Mutating a helical minibinder against an ArsR family regulator

The starting design is an 86-residue minibinder that lays its first and third helices against a mostly helical surface of its target, an ArsR family transcriptional regulator from Asticcacaulis. The structures and binding outcomes here are all predictions, with no experimental measurements behind them.

Target sequence: MRMVKTFEALASEPRLKILAYLSKATMTAGEIAERFDMAKPSLSKHLSILENAGLITGVKKGKFIHYSIIQDHIVNSLDGYLQEVCPTRKPLREESAAKAKGEAEG

Starting binder: SEEEEEAIRLLVRLMRLLTEVMRRMAEGDEEDAEEKLEEPVKQLAEALRELRDGDSPLLRRIVEALAKFVRELRREIERERRRRRR

The predicted pose of the binder on its target:
């Protein structure tokens, strides 16, 4: 189940802190490692878990991978689960998306 | 930020709890799932009050989304239980 994978990825203090940083800026693994005083093998594991859950994405730019957060993934996952459990319930994303799309439409 | 650290710890515990709740619901154990959601509703509401003045918009957004999610999920489980227990 996609939502369970997302919850498991979020069940970690280091991973939530990484997400908070990535919500402010795109960063390479080296930049993240410097900010968290974290060993590279541990960071690589956390980034892999976050990427596999769809919470971040990495884009190779030159010799380095630049990681960015996928901010709407959590809301989309919650909406998907509620829709599966209760098809008549209004999606959480519908409320948020209407607000966001109204601003970003061009 | 100390509000940020408290919210992170709460979110870790809630992610583990919600994973188990969803597993139980998939197995048809909806009665236990509803009771497990009672305290998270209160904890998320308190976290929102603490994060209102915080400096992490992402964590506030996650807590807001989860607060709505938990409330709606609990009400859906209660509705299904009432339907079956009639």
């Amino acid at each position: 189940m996609r939502m369970v994978k997302t919850f498991e990825a979020l069940a970690s203090e280091p991973r939530l802190k990484i997400l908070a940083y990535l919500s402010k800026a795109t960063m390479t693994a080296g930049e993240i490692a410097e900010r968290f005083d974290m060993a590279k093998p541990s960071l690589s594991k956390h980034l892999s878990i976050l990427e596999n859950a769809g919470l971040i994405t990495g884009v190779k730019k030159g010799k380095f991978i630049h990681y960015s957060i996928i901010q709407d993934h959590i809301v989309n996952s919650l909406d998907g689960y509620l829709q599966e459990v209760c098809p008549t319930r209004k999606p959480l994303r519908e409320e948020s998306a209407a607000k966001a799309k109204g601003e970003a439409e061009g | 930020s100390e509000e940020e650290e408290e919210a992170i710890r709460l979110l870790v515990r809630l992610m583990r709890l919600l994973t188990e709740v969803m597993r139980r619901m998939a197995e048809g154990d909806e009665e236990d799932a509803e009771e497990k959601l009672e305290e998270p509703v209160k904890q998320l509401a308190e976290a929102l009050r603490e994060l209102r003045d915080g400096d992490s918009p992402l964590l506030r957004r996650i807590v807001e989304a989860l607060a709505k999610f938990v409330r709606e999920l609990r009400r859906e489980i209660e509705r299904e239980r009432r339907r079956r227990r009639r």

On binder helix 1, E5 forms a salt bridge with target K17, while I8, L11, V12, M15, L18 and M22 make a hydrophobic stripe running from target L16 past A11 to F7. On binder helix 3, L58, I62, L66, F69 and L73 cover target residues including L19, I69, I74, L78, Y81 and L82. Each variant is built on the best design so far, the reference, and compared with it.

Introducing R23N and K68R is predicted to leave binding about intact. Binder position 23 makes no steady contact with either side chain. At 68, lysine lies against target L92 and pairs with E95, whereas arginine hydrogen bonds to target S96. This may be an even trade, and the starting design remains the reference.

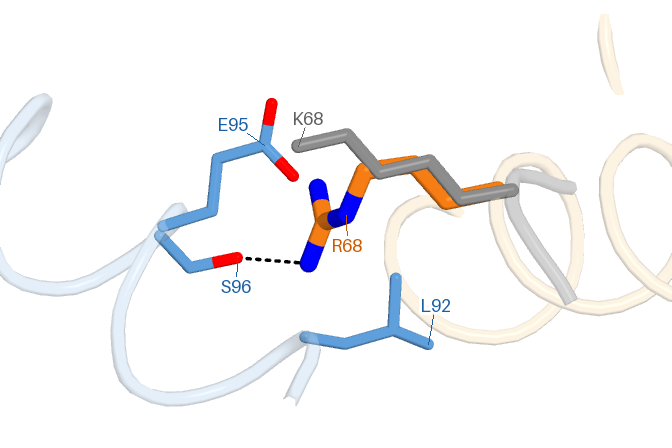
K68R beside target L92, E95 and S96, with the old side chain in gray, the new one in orange and target residues in blue. Dashes in these pictures mark polar contacts in a single prediction; a bond that most other predictions lack is treated as absent in the text.

The model suggests that M22L leaves affinity higher than before. This helix 1 residue keeps target M3, F7 and Y81 and exchanges M1 for V4, while binder L66 gains a contact with target F7. Leucine is shorter and less flexible than methionine, which may let both helices settle around that aromatic ring. M22L is carried forward.

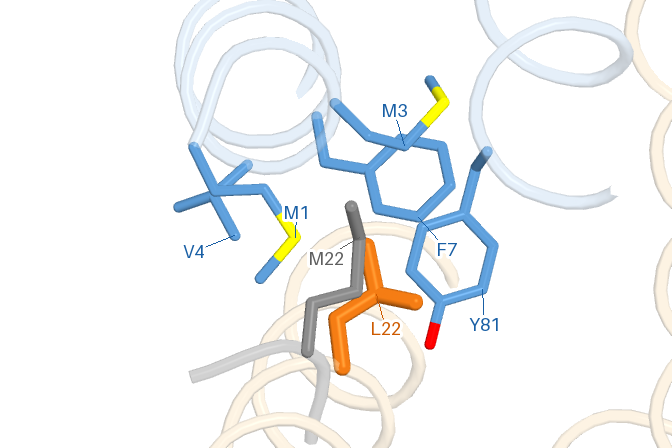
M22L among target M1, M3, V4, F7 and Y81.

With M15L and T19I, the modelled interaction loses strength against the reference. Binder L15 meets target F7, L10 and A11 just as methionine does, and I19 rests on target F7 and E8, which threonine only grazes. These helix 1 contacts do not explain the loss, and the pair alone cannot show which mutation causes it.

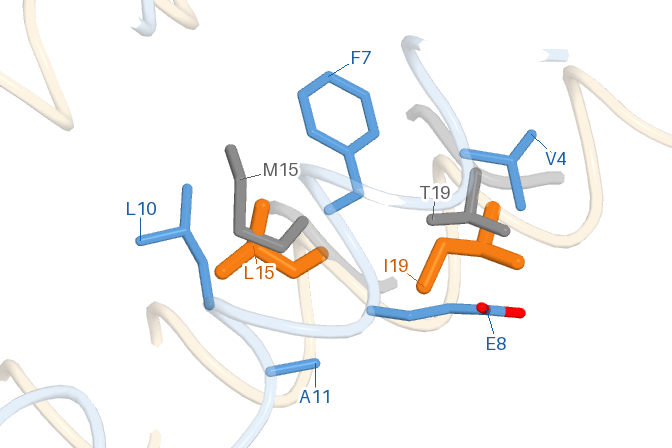
M15L and T19I with target V4, F7, E8, L10 and A11.

For M25I, the predicted verdict is much weaker binding. Both side chains only brush target Y81, but binder L22 loses target V4 and binder L66 loses target F7. Isoleucine branches close to the backbone, so it may disturb how helix 1 seats the neighboring hydrophobic cluster.

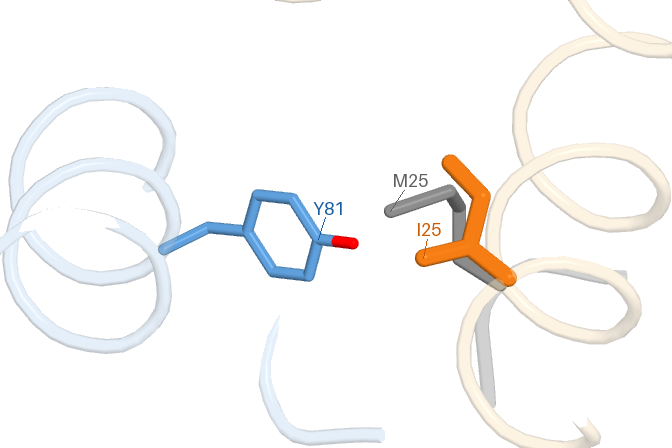
M25I next to target Y81.

Next is R16Q, whose computed binding is on par with the reference. Arginine and glutamine both make only glancing contact with target A11, suggesting that the positive charge at this spot on helix 1 contributes little. The mutation is not kept.

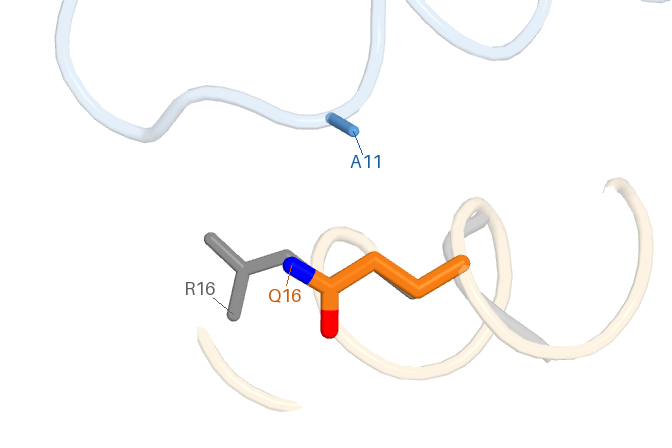
R16Q next to target A11.

For T19I with L73N, the predicted binding outlook is strongly negative. The variant has no reliable placement on the target, so its contacts cannot be read. In the reference, binder T19 skims target V4, F7 and E8, and binder L73 leans on target L82. A polar amide on the hydrophobic face of helix 3 is a plausible cost, though this pair does not isolate it.

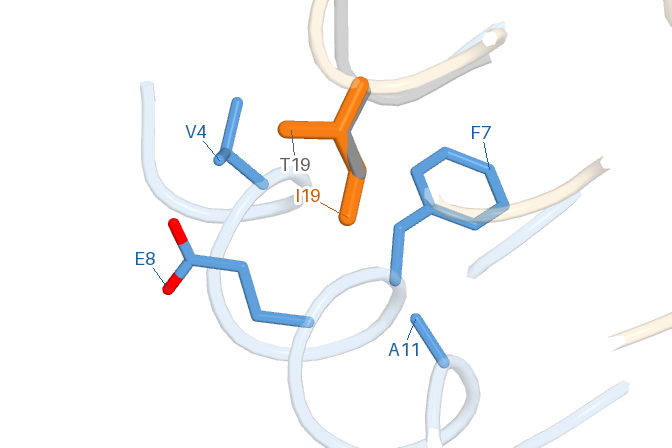
T19I with target V4, F7, E8 and A11.

Introducing A65P and E76Q is expected to lower binding sharply, and no dependable bound structure emerges. In the reference, binder A65 lightly touches target V75 and L78, and binder E76 sits against target C86. Proline cannot donate a backbone hydrogen bond and could kink helix 3, but the lost charge at 76 may matter too.

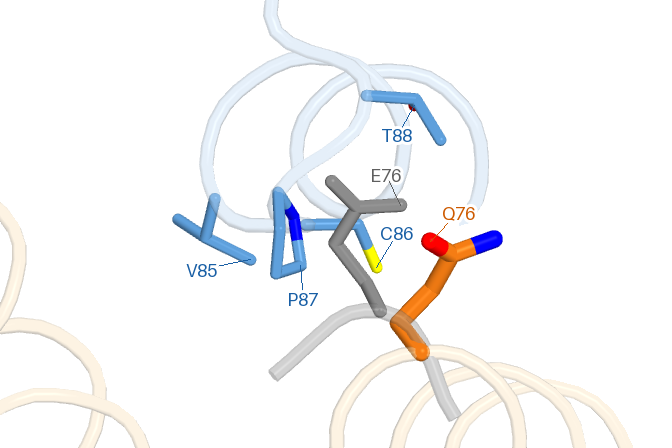
E76Q with target V85, C86, P87 and T88.

The model suggests that E76N alone leaves affinity far lower than before. Asparagine still reaches target C86. Farther away, binder R61 swaps its hydrogen bond to target Q71 for a salt bridge with D72, and binder L22 and L66 lose target V4 and F7, respectively. Asparagine is uncharged and a poorer helix former than glutamate, and either difference might change how helix 3 sits.

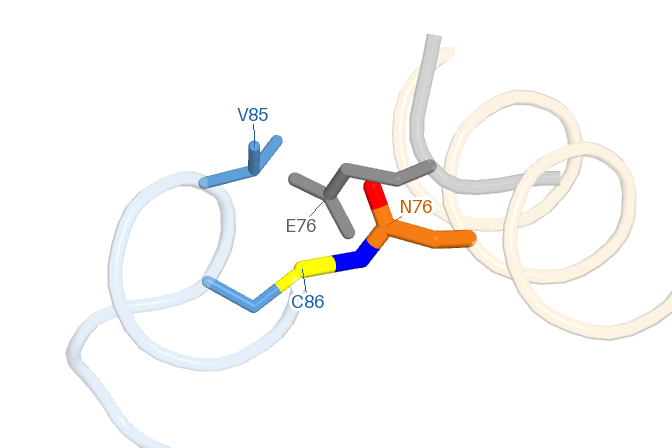
E76N beside target V85 and C86.

The interaction computed for E76F loses strength against the reference. The ring adds target V85 to the C86 contact, while binder L66 loses target F7. Since both a small amide and a large hydrophobe do worse here, glutamate's charge or helix preference may be what counts, although no salt bridge appears for it.

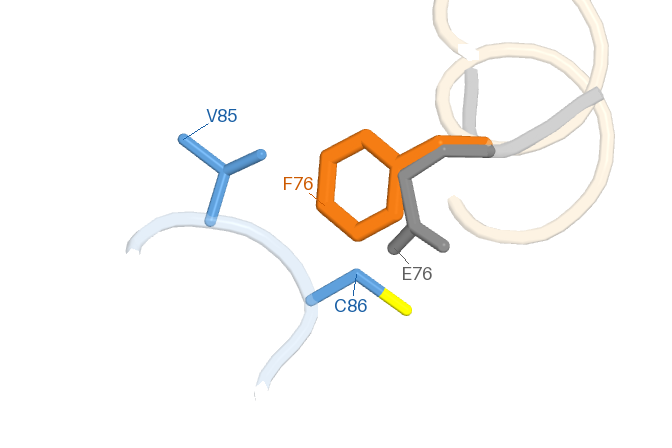
E76F beside target V85 and C86.

For I8L with L22Y, the modelled verdict is greatly worsened binding, without a trustworthy pose. In the reference, binder I8 covers target E13, L16 and K17, and binder L22 fits among target M3, V4, F7 and Y81. Tyrosine may be too bulky for that cluster, but its effect cannot be separated from that of I8L.

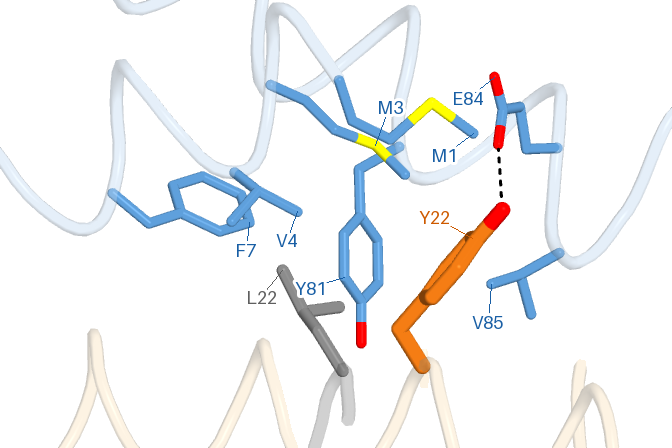
L22Y with target M1, M3, V4, F7, Y81, E84 and V85.

The next variant combines K68N and F69I, and its predicted binding is far weaker, with no convincing docking arrangement. Binder K68 has no steady partner in the current reference, whereas binder F69 spans target L78, Y81 and L82. Losing that broad ring is the likelier cause, although asparagine could also weaken helix 3.

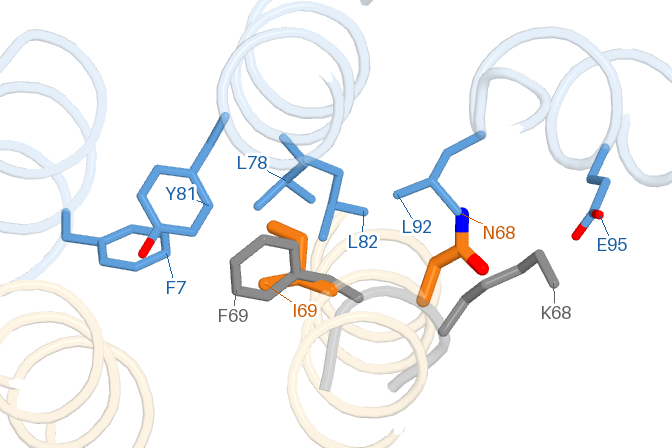
F69I and K68N, with the variant laid onto the earlier design's pose, near target F7, L78, Y81, L82, L92 and E95.

With V12D and L66D, the computed outlook is very poor, and the binder's position becomes uncertain. In the reference, binder V12 rests on target A11, S12 and E13, and binder L66 on target F7 and L78. One aspartate would face a glutamate and the other would be shielded from water by nonpolar groups, so either could be costly.

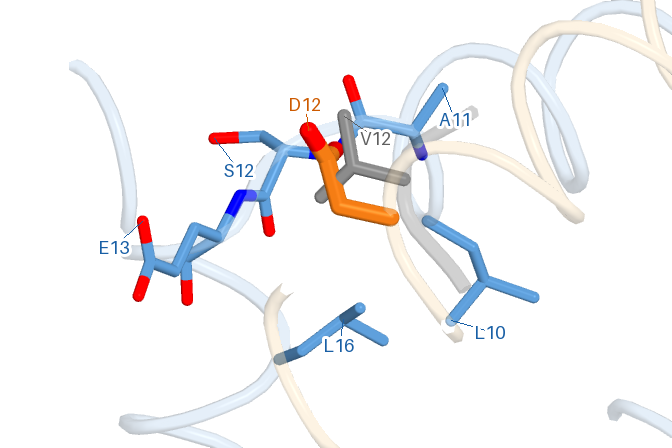
V12D with target L10, A11, S12, E13 and L16.

Introducing I8M and L58F is predicted to raise binding. On helix 1, M8 keeps target L16 and K17 but lets go of E13. On helix 3, F58 retains target L19, S23 and I69 and adds A20. The ring may fill this patch more fully, and flexible methionine may suit its neighbors, but neither can be credited alone. Both join M22L in the new reference.

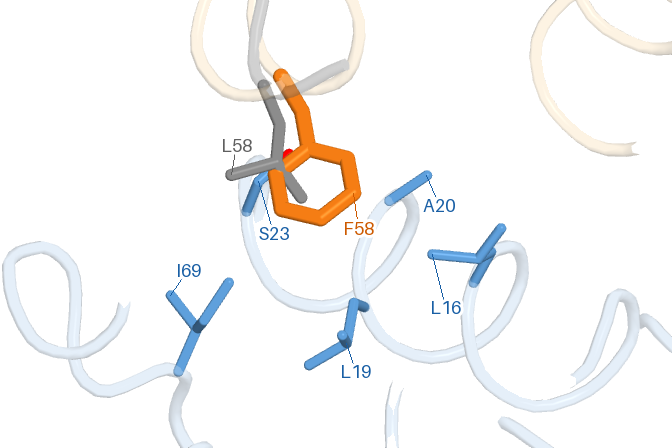
L58F among target L16, L19, A20, S23 and I69.

The model suggests that L73N by itself leaves affinity far lower, with no credible pose. Binder L73 only grazes target Y81 and L82 in this reference, so direct contacts hardly account for the drop. Leucine may instead support helix 3 or the binder's core. This mutation could be enough to explain the earlier result of pairing it with T19I.

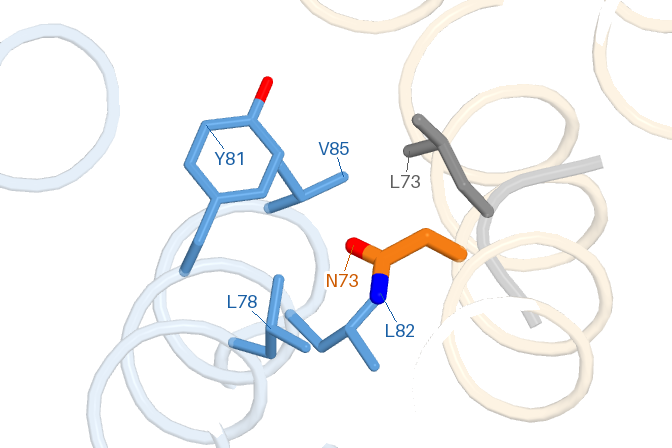
L73N, with the variant laid onto the earlier design's pose, near target L78, Y81, L82 and V85.

When R23K accompanies L73N, the modelled interaction loses a great deal of strength. In this reference, binder R23 forms a salt bridge with target E8, whereas lysine merely brushes target V4. Binder N73 holds no steady contact, and binder M15 loses target F7. Given its effect alone, L73N is probably the main cause.

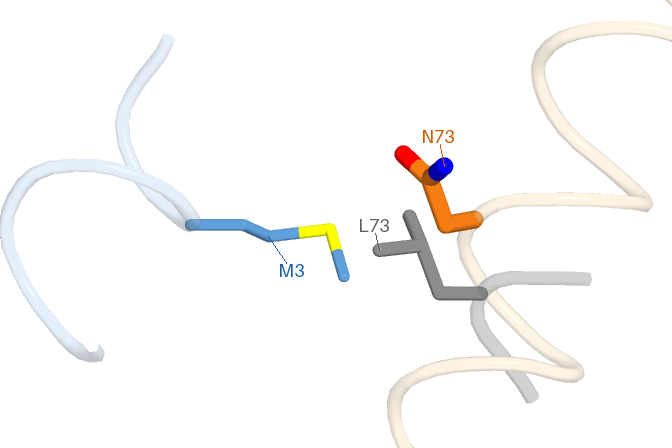
L73N, with the old binder laid onto the new pose and target M3 drawn.

For T19I alone, the predicted verdict is steady binding. Threonine skims target V4 and F7, while isoleucine sits against both and against E8, so added contact brings no clear gain and T19 stays. This hints that M15L drives the loss when the two are paired, though that comparison uses an earlier reference.

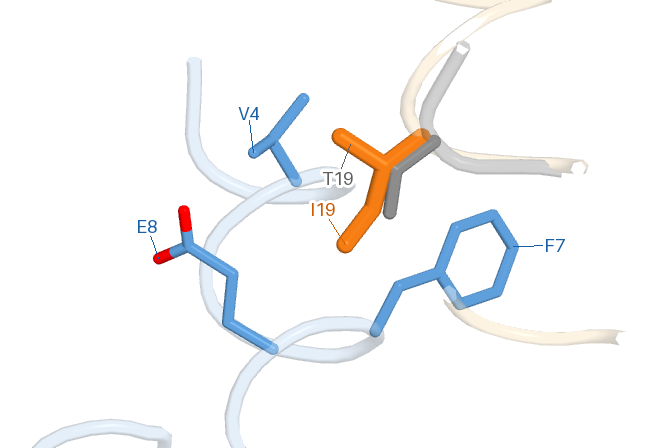
T19I with target V4, F7 and E8.

Next comes M15L with L73N, whose computed binding is far weaker than that of the reference. Binder L15 keeps target F7, L10 and A11, but the pose shifts and N73 only grazes target C86. Binder L22 loses target M3, and binder L66 and F69 both come off target L78. The drop fits the other L73N variants, leaving the share due to M15L unclear.

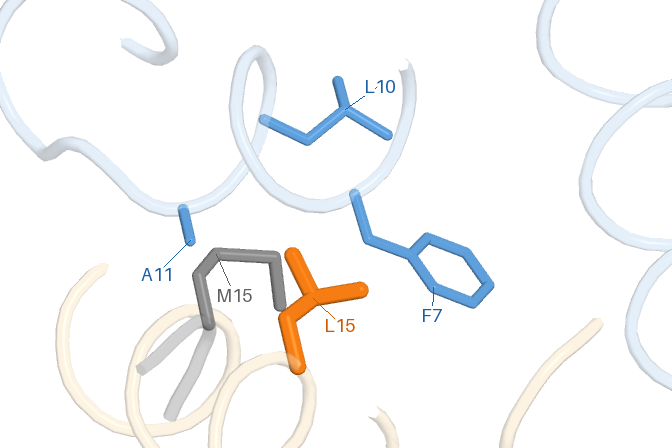
M15L with target F7, L10 and A11.

For R23K alone, the predicted outlook is neutral. The salt bridge to target E8 disappears and lysine finds no lasting partner. That ion pair seems to be worth little, as is common where water competes for both charges. The reference keeps R23.

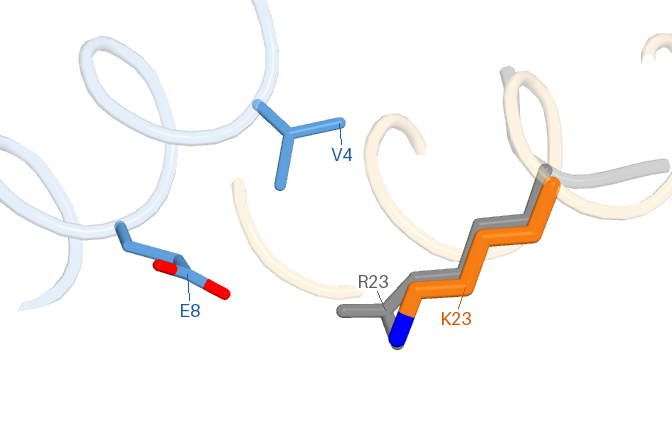
R23K near target V4 and E8.

Introducing I62Q is expected to lower binding. Both side chains reach from helix 3 to target I74, so the likely difference is chemical: glutamine brings a polar amide to a hydrocarbon side chain that cannot hydrogen bond with it. I62 stays.

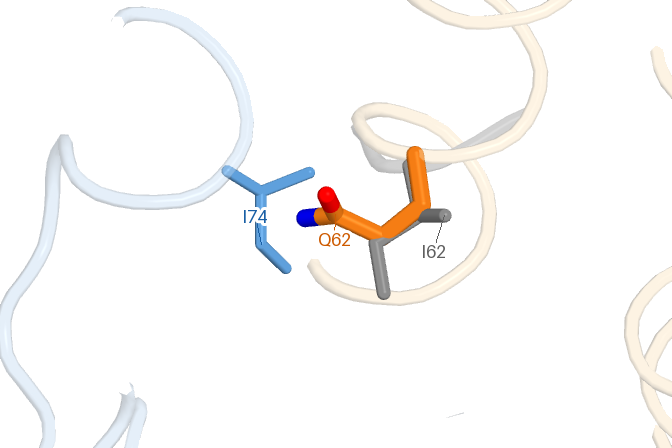
I62Q next to target I74.

The best design overall carries I8M, M22L and L58F. It is predicted to bind far better than the start, and its interface is modelled with confidence.

Final binder: SEEEEEAMRLLVRLMRLLTEVLRRMAEGDEEDAEEKLEEPVKQLAEALRELRDGDSPFLRRIVEALAKFVRELRREIERERRRRRR

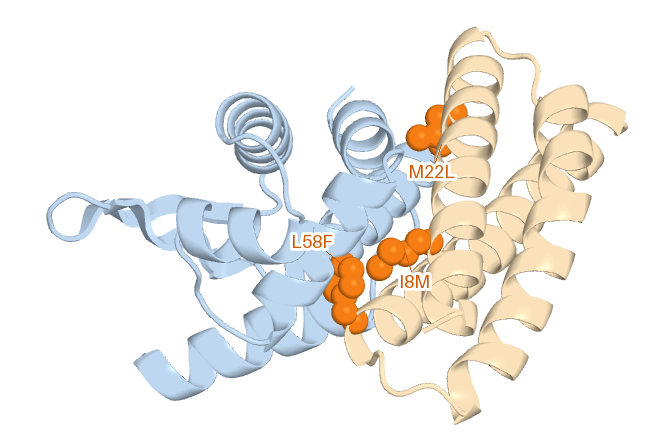
The whole final complex, with the target in pale blue, the binder in pale orange and the side chains changed by I8M, M22L and L58F as orange spheres.

For this target, the predictions favor a broad hydrophobic face built from two intact helices. On helix 1, binder M15, L18 and L22 gather around target F7, with leucine preferred to methionine at 22 and methionine the safer choice at 15. Binder M8, L11 and V12 extend that stripe over target A11, L16 and K17. On helix 3, the favored residues are an aromatic F58 against target L19, A20 and I69 (tested only together with M8), aliphatic I62 and L66 against target I74 and L78, and an aromatic F69 across target L78, Y81 and L82.

The predictions also favor keeping binder M25, L73 and E76, which matter more than their modest contacts suggest, whereas positions 16, 19 and 23 each tolerate the single substitution tried. They argue against polar side chains at 62 and 73 and, from paired mutations only, against aspartate in the hydrophobic face, proline within helix 3, tyrosine at 22 and loss of the ring at 69.